# Designing an antibody Fv against a COX assembly protein homolog

The target was COX assembly mitochondrial protein homolog isoform X2, from *Oscarella lobularis*.

Target sequence: MSVVLPDGKLRRVEEDVLIPKIMREEAMKRCDKHVQAFIECCKGRTVTMAFKCRKENKDMKNCLVTNFQDPALFEECKKRYLNDREAFQEKHRNQNS

Starting Fv, numbered sequentially along each chain: VH: EVQLVQSGPEVKKPGASIKVSCRASGYTDDKSYITWVRQAPGQGLEWMGWIHAGNGNTNSAQKFQGRVTMTTDTSTSTAYMEVRSLRSDDTAVYYCARGEVSSNGGLSLKYWGQGTLVTVSS VL: DIVMTQSPLSLPVTLGQPASISCRSSRGLIFFFGVIFLNWFQQRPGQSPRRLIHNMSNRDSGVPDRFSGSGSRTDFTLKISRVEAEDVGVYYCMQDRPFAQTFGQGTKVEIK

Here is the predicted structure of the unmutated complex.
């Protein structure tokens, strides 16, 4: 157990699953007003919901996708993740020495 | 619809730089990404990078980082891409393409310029 | 970086017959909110590339319905149901999972 992963490089699961999960959470937070507007529009509507709430749905989706495509958000989430990983790797390196 | 018109072909010596322009005709907004793709003779398409017209954020392929600069001028709807320290293997057709910031793909390359041939020879 | 591998690299076809081009990504391209980071482009001889398909299966405006895209997680297919003479050219898949973009090697379609 002496393998030490290079600092700053991402494993496939980190790039594909872990960081995107953090980004999804952050995008939902940033878009909360749009999410709430869609939820409010949908209340008490069943027959006409798709027609009556198309704009709110589109606005919400556009906000979420725009944030997910934002390189600054990715770097923020990557930094958070790497800080946590560094703490884990520090423990692992001490075990191997 | 948006049309992208690029600057004309150029011949450069190794070590020089080239600045290719890409002007959008028709209405565009400041939420567009402009992507640069090159194609060496007889080869496939190679992504170089993109710039967001509204905020100036960029991303470039690692092989071009440090020698490619992308800029925009929103008042003229023109994007620029500069490659410094040209080498003979930079000979290619350089394309600009405009992506939409939309719910279905973000940086998609819907509109393409006509291409700019850059020949690097000694 | 995500590697996109196309097959075949050369595809001679008979007019009026179907054609199929495969593209494999080294990483999953399916994302939240129904976003799929896979696109198809056509480059006719001497022309700029033209987007045919975005989001794996959505045809662009003005693209004939003989073109269709499909796939799953990492395996994607472009189909032409009946090849016409104007379909000659090189076809590229492209991934645009944030924030890099990567093209496949291209598939040259030509009429036998």
């Amino acid at each position: 157990m002496s393998v030490v992963l290079p600092d700053g490089k991402l494993r496939r699961v980190e790039e594909d699953v872990l960081i995107p999960k953090i980004m999804r959470e952050e995008a939902m937070k940033r878009c909360d007003k749009h999410v709430q507007a869609f939820i409010e529009c949908c209340k008490g509507r069943t027959v006409t919901m798709a027609f009556k709430c198309r704009k709110e749905n589109k606005d919400m989706k556009n906000c979420l996708v725009t944030n997910f495509q934002d390189p600054a958000l990715f770097e923020e989430c990557k930094k958070r993740y790497l800080n946590d990983r560094e703490a884990f790797q520090e423990k692992h390196r001490n075990q191997n020495s | 619809e948006v049309q992208l018109v690029q600057s004309g072909p150029e011949v450069k010596k190794p070590g020089a730089s080239i600045k290719v322009s890409c002007r959008a005709s028709g209405y565009t907004d400041d939420k567009s990404y402009i992507t640069w793709v090159r194609q060496a003779p007889g080869q496939g398409l190679e992504w170089m990078g993109w710039i967001h017209a509204g905020n100036g954020n960029t991303n470039s392929a690692q092989k071009f980082q440090g020698r490619v600069t992308m800029t925009t001028d929103t008042s003229t709807s023109t994007a620029y891409m500069e490659v410094r320290s040209l080498r003979s293997d930079d000979t290619a057709v350089y394309y600009c393409a405009r992506g939409e910031v939309s719910s279905n793909g973000g940086l998609s390359l819907k509109y393409w310029g006509q291409g700019t041939l850059v020949t690097v020879s000694s | 970086d995500i590697v996109m591998t196309q097959s075949p690299l050369s595809l001679p076809v008979t007019l009026g017959q179907p054609a199929s081009i495969s593209c494999r990504s080294s990483r999953g391209l399916i994302f939240f909110f129904g976003v799929i980071f896979l696109n198809w482009f056509q480059q006719r001889p001497g022309q700029s590339p033209r987007r045919l398909i975005h989001n794996m299966s959505n045809r662009d405006s003005g693209v004939p319905d003989r073109f269709s895209g499909s796939g799953s997680r990492t395996d994607f297919t472009l189909k032409i149901s009946r090849v016409e003479a104007e379909d000659v050219g090189v076809y590229y898949c492209m991934q645009d999972r944030p924030f890099a973009q990567t093209f496949g090697q291209g598939t040259k379609v030509e009429i036998k």

All structures and binding outcomes here were computed by a model, not measured in a laboratory.

## The light-chain loops and their heavy-chain neighbours

With serine in place of light-chain Phe31, predicted binding was essentially unchanged. The serine lay against target Phe68, but the starting design had no reliable pose for comparison. The start remained the reference.

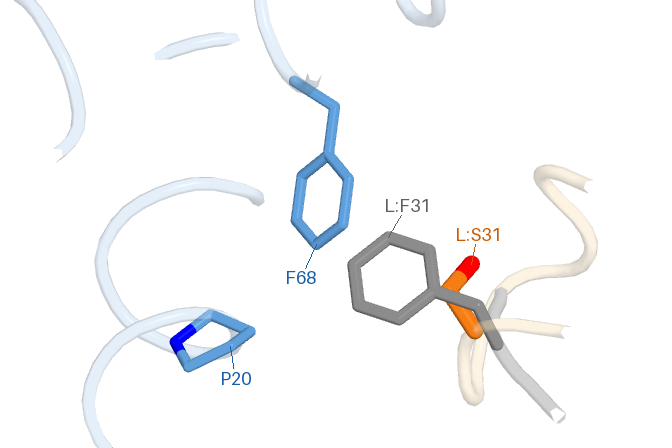
Serine in place of light-chain Phe31 near target Pro20 and Phe68, with the old side chain gray, the new one orange and target residues blue. Here and below, any dashes link polar atoms that lie close in one sampled model; only those that persist from model to model count as bonds in the text.

The next variant put methionine in place of heavy-chain Asn57, serine in place of heavy-chain Gly105, phenylalanine in place of light-chain Val35 and isoleucine in place of light-chain Phe99. Predicted affinity rose sharply, and this became the reference.

A defined pose emerged. In CDR-H2, Met57 met target Pro71 and Ala72, while Ser105 in CDR-H3 grazed target Thr66. Phe35 in CDR-L1 rested against target Val65 and Gln69, and Ile99 in CDR-L3 against target Pro71 and Phe74. These largely nonpolar contacts plausibly helped, though no single mutation could be credited.

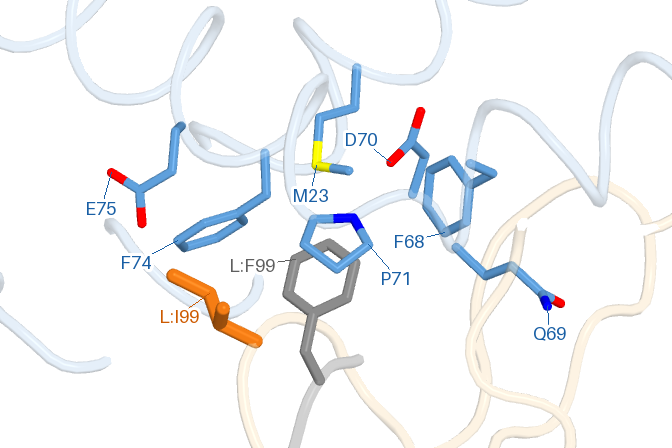
Isoleucine in place of light-chain Phe99, with target residues including Pro71, Phe74 and Glu75.

Threonine in place of heavy-chain Gly106, together with leucine in place of both Phe33 and Phe37 and lysine in place of Pro98 on the light chain, weakened predicted binding. The pose shifted. Phe33 had spanned target Arg24, Ala27, Met28, Leu64 and Phe68, whereas Leu33 reached only Lys61 and Leu64. Leu37 lost target Phe68, Lys98 found no stable partner, and Thr106 remained peripheral. Light-chain Arg27 also lost its salt bridge to target Glu15. The variant was dropped.

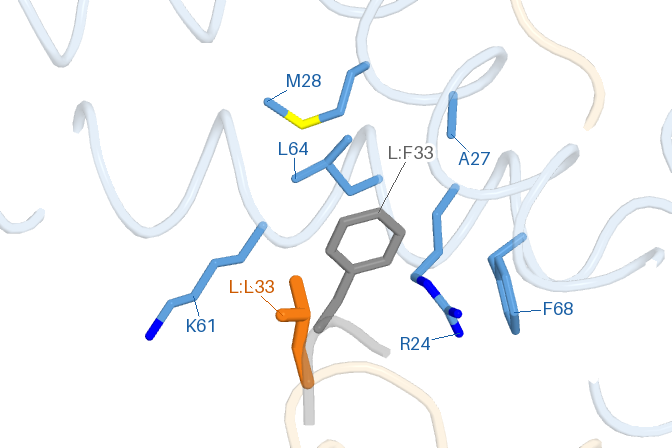
Leucine in place of light-chain Phe33, with target Arg24, Ala27, Met28, Lys61, Leu64 and Phe68.

Another variant combined leucine in place of Tyr33, valine in place of Asn104 and histidine in place of Gly106 on the heavy chain with aspartate in place of light-chain Phe31. By the model it was far less likely to bind, and it was discarded.

No reliable pose remained. Tyr33, in CDR-H1, had hydrogen-bonded to target Asp70, which a leucine side chain cannot do. Phe31 had touched target Asp16, Pro20 and Phe68, a mix of acidic and nonpolar groups unlikely to welcome aspartate. Either change could have mattered, while residues 104 and 106 had made only marginal contact.

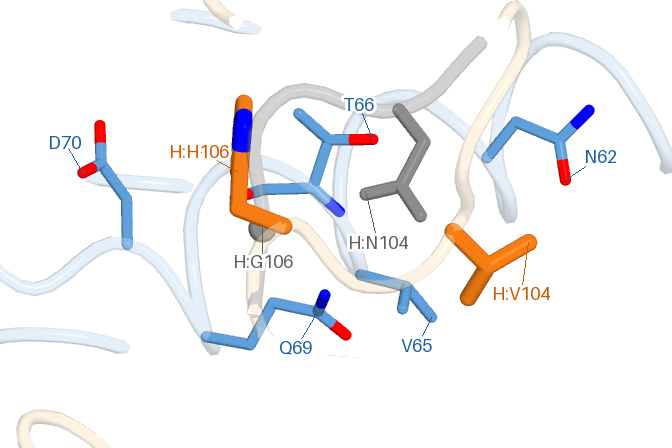
Valine in place of heavy-chain Asn104 and histidine in place of Gly106, laid onto the earlier pose near target Val65, Thr66, Gln69 and Asp70.

## CDR-L1 and the helical surface around target Phe68

Tryptophan in place of light-chain Phe33 raised predicted affinity and was carried forward. It touched the same target residues as phenylalanine: Arg24, Ala27, Met28, Leu64 and Phe68. The larger ring probably covered this mostly hydrophobic patch more completely.

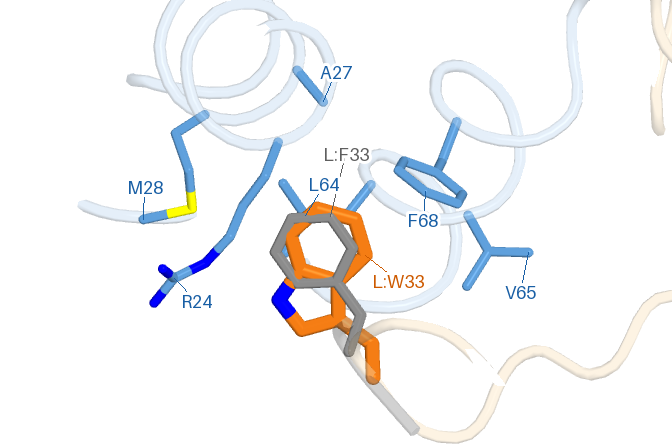
Tryptophan in place of light-chain Phe33, with target Arg24, Ala27, Met28, Leu64, Val65 and Phe68.

Predicted affinity fell steeply with glutamate in place of light-chain Trp33. The glutamate kept no lasting contact, even with target Arg24. Burying a carboxylate against nonpolar side chains is costly, which likely explained its withdrawal. The reference kept tryptophan.

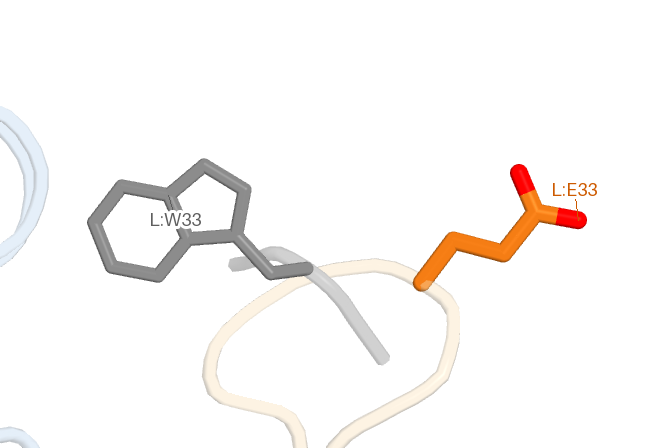
Glutamate in place of light-chain Trp33, with the old binder laid onto the new pose and no target residue near enough to draw.

A light-chain variant carried serine in place of both Phe31 and Asp96, leucine in place of Trp33 and isoleucine in place of Phe35. Predicted binding was weaker, so the reference stood.

Ser31 retained target Phe68 but lost Pro20, and Leu33 reached only target Leu64 and Val65. Ile35 added target Phe68, while position 96 had no stable contact before or after. Losing the aromatic rings at 31 and 33 was a plausible cause.

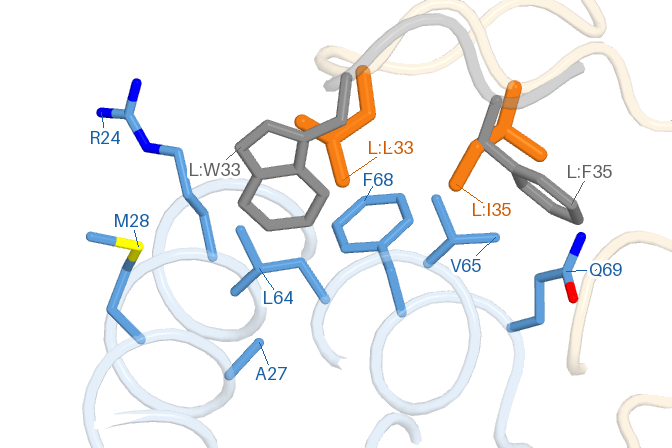
Leucine in place of light-chain Trp33 and isoleucine in place of Phe35, with target residues including Met28, Leu64, Val65 and Phe68.

On its own, isoleucine in place of light-chain Phe35 strengthened predicted binding, giving a new reference. It kept target Val65 and exchanged Gln69 for Phe68, so the compact, branched side chain may have fitted this nonpolar spot better. The preceding combination had evidently masked a useful mutation.

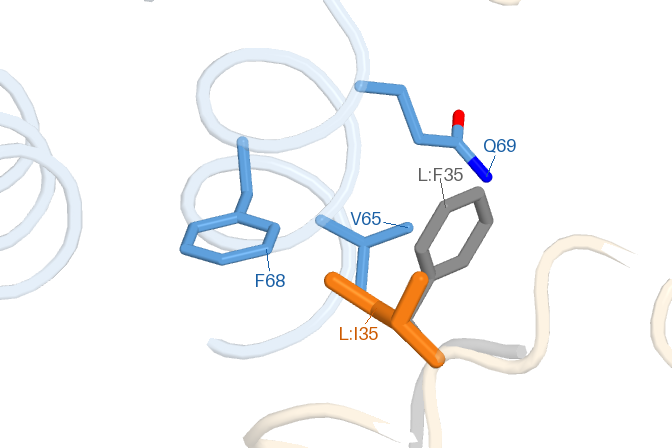
Isoleucine in place of light-chain Phe35, with target Val65, Phe68 and Gln69.

## CDR-H3 and the charged side of the interface

Threonine in place of heavy-chain Ser103 left predicted affinity about level and was not kept. Serine had only brushed target Thr66, and threonine made no persistent contact, so little was at stake.

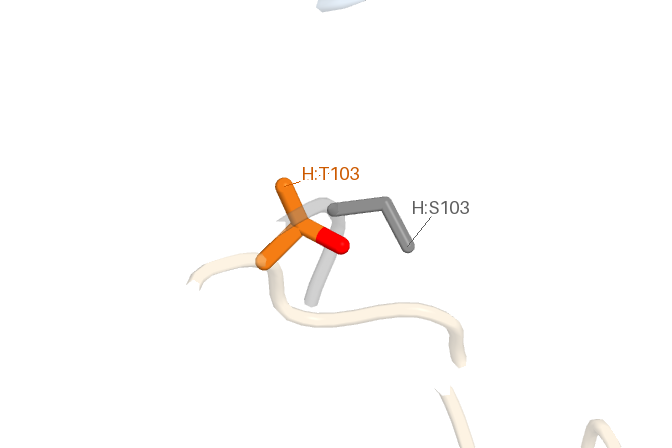
Threonine in place of heavy-chain Ser103, with no target residue near enough to draw.

Predicted binding became much weaker with glutamine in place of Ser103 and tryptophan in place of Leu107 on the heavy chain, plus methionine in place of Phe31 and tyrosine in place of Arg97 on the light chain.

Arg97 had formed a salt bridge with target Asp16 and a hydrogen bond to the Glu15 backbone. In a shifted pose, Tyr97 lay against target Met23 and Phe68 instead. Met31 gave up target Pro20 and Phe68, Trp107 traded target Pro71 for Gln69, and Gln103 stayed marginal. The new nonpolar contacts apparently could not offset the losses, and the variant was dropped.

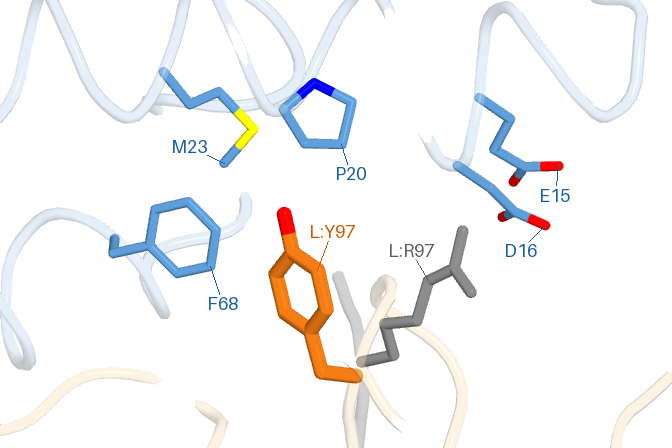
Tyrosine in place of light-chain Arg97, with target Glu15, Asp16, Pro20, Met23 and Phe68.

The next variant had arginine in place of Tyr33 and serine in place of Leu107 on the heavy chain, with tyrosine in place of Arg27 and threonine in place of Ile99 on the light chain. Predicted affinity fell far below that of the reference, which was retained.

Tyr27 removed a like-charge pairing with target Arg12, but also the salt bridges to Glu15 and Asp16. Arg33 lost the hydrogen bond to target Asp70, despite its complementary charge. Ser107 and Thr99 both lost target Pro71. The blame could not be divided among these changes.

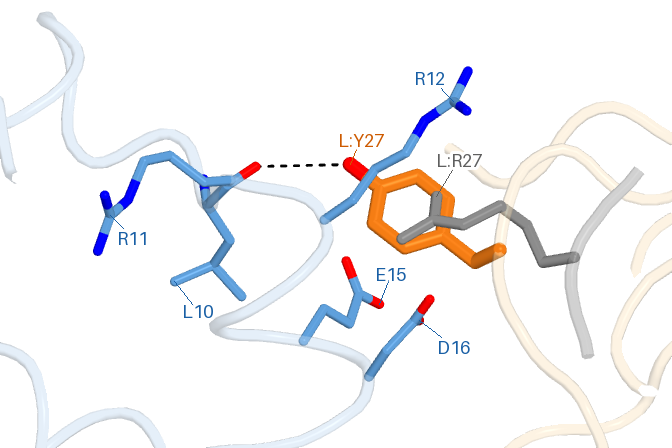
Tyrosine in place of light-chain Arg27, with target residues including Arg12, Glu15 and Asp16.

With tyrosine in place of heavy-chain Gly106, predicted binding hardly moved, and the reference stayed. Glycine had just skimmed target Gln69, whereas the ring lay across Thr66, Asp70 and Pro71. Losses elsewhere, including the contact between heavy-chain Met57 and target Pro71, may have cancelled that gain.

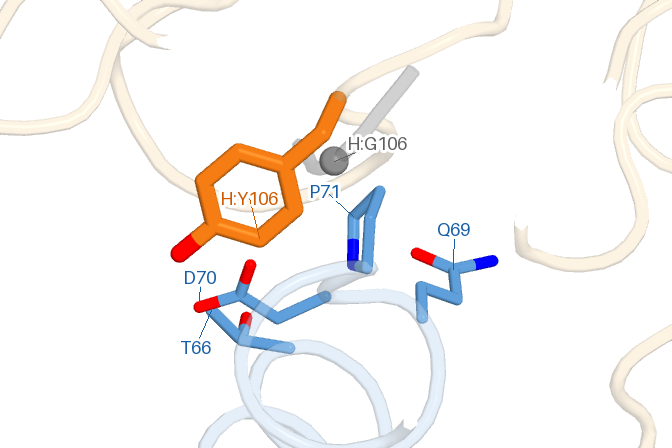
Tyrosine in place of heavy-chain Gly106, with target Thr66, Gln69, Asp70 and Pro71.

Tyrosine in place of Gly106 then returned alongside arginine in place of Ser103 and glycine in place of Asn104, all heavy-chain, and serine in place of light-chain Asp96. Predicted affinity rose, and all were carried forward.

Where Asn104 had touched target Thr66, Gly104 made a backbone hydrogen bond to Gln69. Tyr106 now reached that glutamine too, while Arg103 stayed peripheral and Ser96 had no stable partner. Glycine's flexibility may have let the loop settle around the tyrosine, but that pairing was not tested alone.

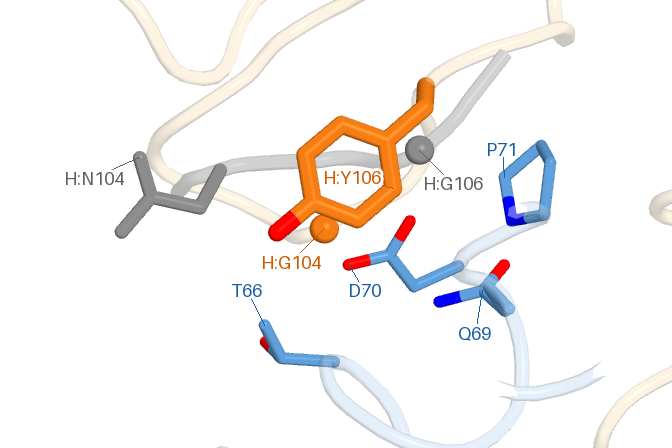
Tyrosine in place of heavy-chain Gly106 and glycine in place of Asn104, with target Thr66, Gln69, Asp70 and Pro71.

## The aromatic positions of CDR-L1

Glutamine in place of light-chain Trp33 lowered predicted affinity and was not adopted. It held target Leu64 and Phe68 but lost Arg24, Ala27 and Met28. Like leucine and glutamate, it failed to span the patch, suggesting a need for a broad aromatic surface.

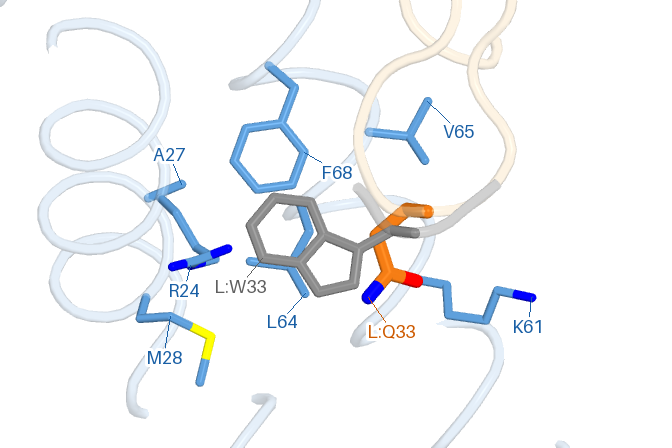
Glutamine in place of light-chain Trp33, with target residues including Arg24, Ala27, Met28, Leu64 and Phe68.

Serine in place of light-chain Phe31, tried on this reference, made predicted binding much weaker and was rejected. Its contacts with target Pro20 and Phe68 vanished. Neighbouring Phe32 also lost target Arg24, and Trp33 lost Ala27 and Met28, suggesting that Phe31 helped seat the loop. The same mutation had been neutral at the start, perhaps because there was no settled interface to disrupt.

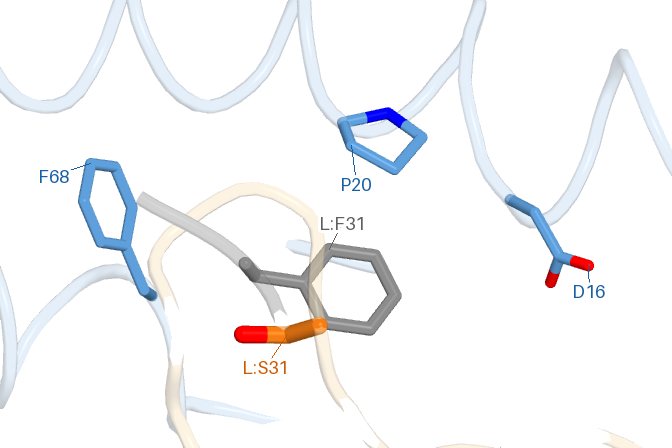
Serine in place of light-chain Phe31, with target Asp16, Pro20 and Phe68.

## What the target asks of a binder

The best design was the reference carrying heavy-chain Arg103, Gly104 and Tyr106. It had a confidently modelled interface and far stronger predicted binding than the start.

Final Fv: VH: EVQLVQSGPEVKKPGASIKVSCRASGYTDDKSYITWVRQAPGQGLEWMGWIHAGNGMTNSAQKFQGRVTMTTDTSTSTAYMEVRSLRSDDTAVYYCARGEVSRGSYLSLKYWGQGTLVTVSS VL: DIVMTQSPLSLPVTLGQPASISCRSSRGLIFFWGIIFLNWFQQRPGQSPRRLIHNMSNRDSGVPDRFSGSGSRTDFTLKISRVEAEDVGVYYCMQSRPIAQTFGQGTKVEIK

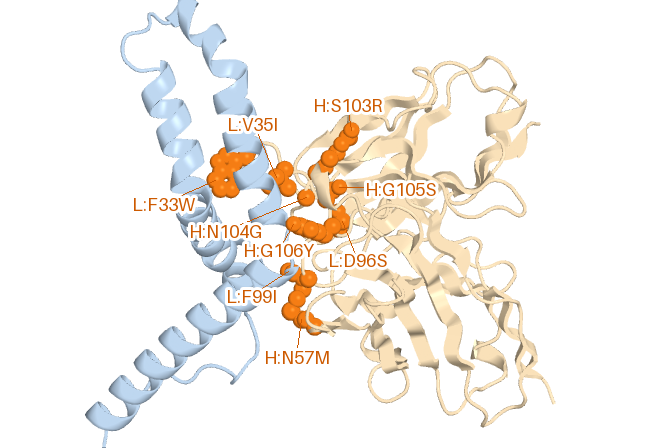
The final complex, with the target pale blue, the binder pale orange and side chains that differ from the start as orange spheres.

The predictions favored a hydrophobic CDR-L1 around target Phe68, and single mutations gave the clearest support here. On the light chain, that meant phenylalanine at 31, tryptophan at 33 and isoleucine at 35, with Phe32 and Phe37 completing the cluster.

On less direct evidence, they favored light-chain Arg27 and Arg97 facing target Glu15 and Asp16, and heavy-chain Tyr33 hydrogen-bonding to target Asp70. Around target Pro71, Ala72 and Phe74, the preferred side chains were largely nonpolar: heavy-chain Trp50, Met57 and Leu107, and light-chain Pro98 and Ile99. Heavy-chain Gly104 and Tyr106 were favored only within a combination.

The changes to avoid, by the model, were smaller polar or acidic residues at light-chain 31 and 33, and combinations that removed the salt bridges or the hydrogen bond to Asp70.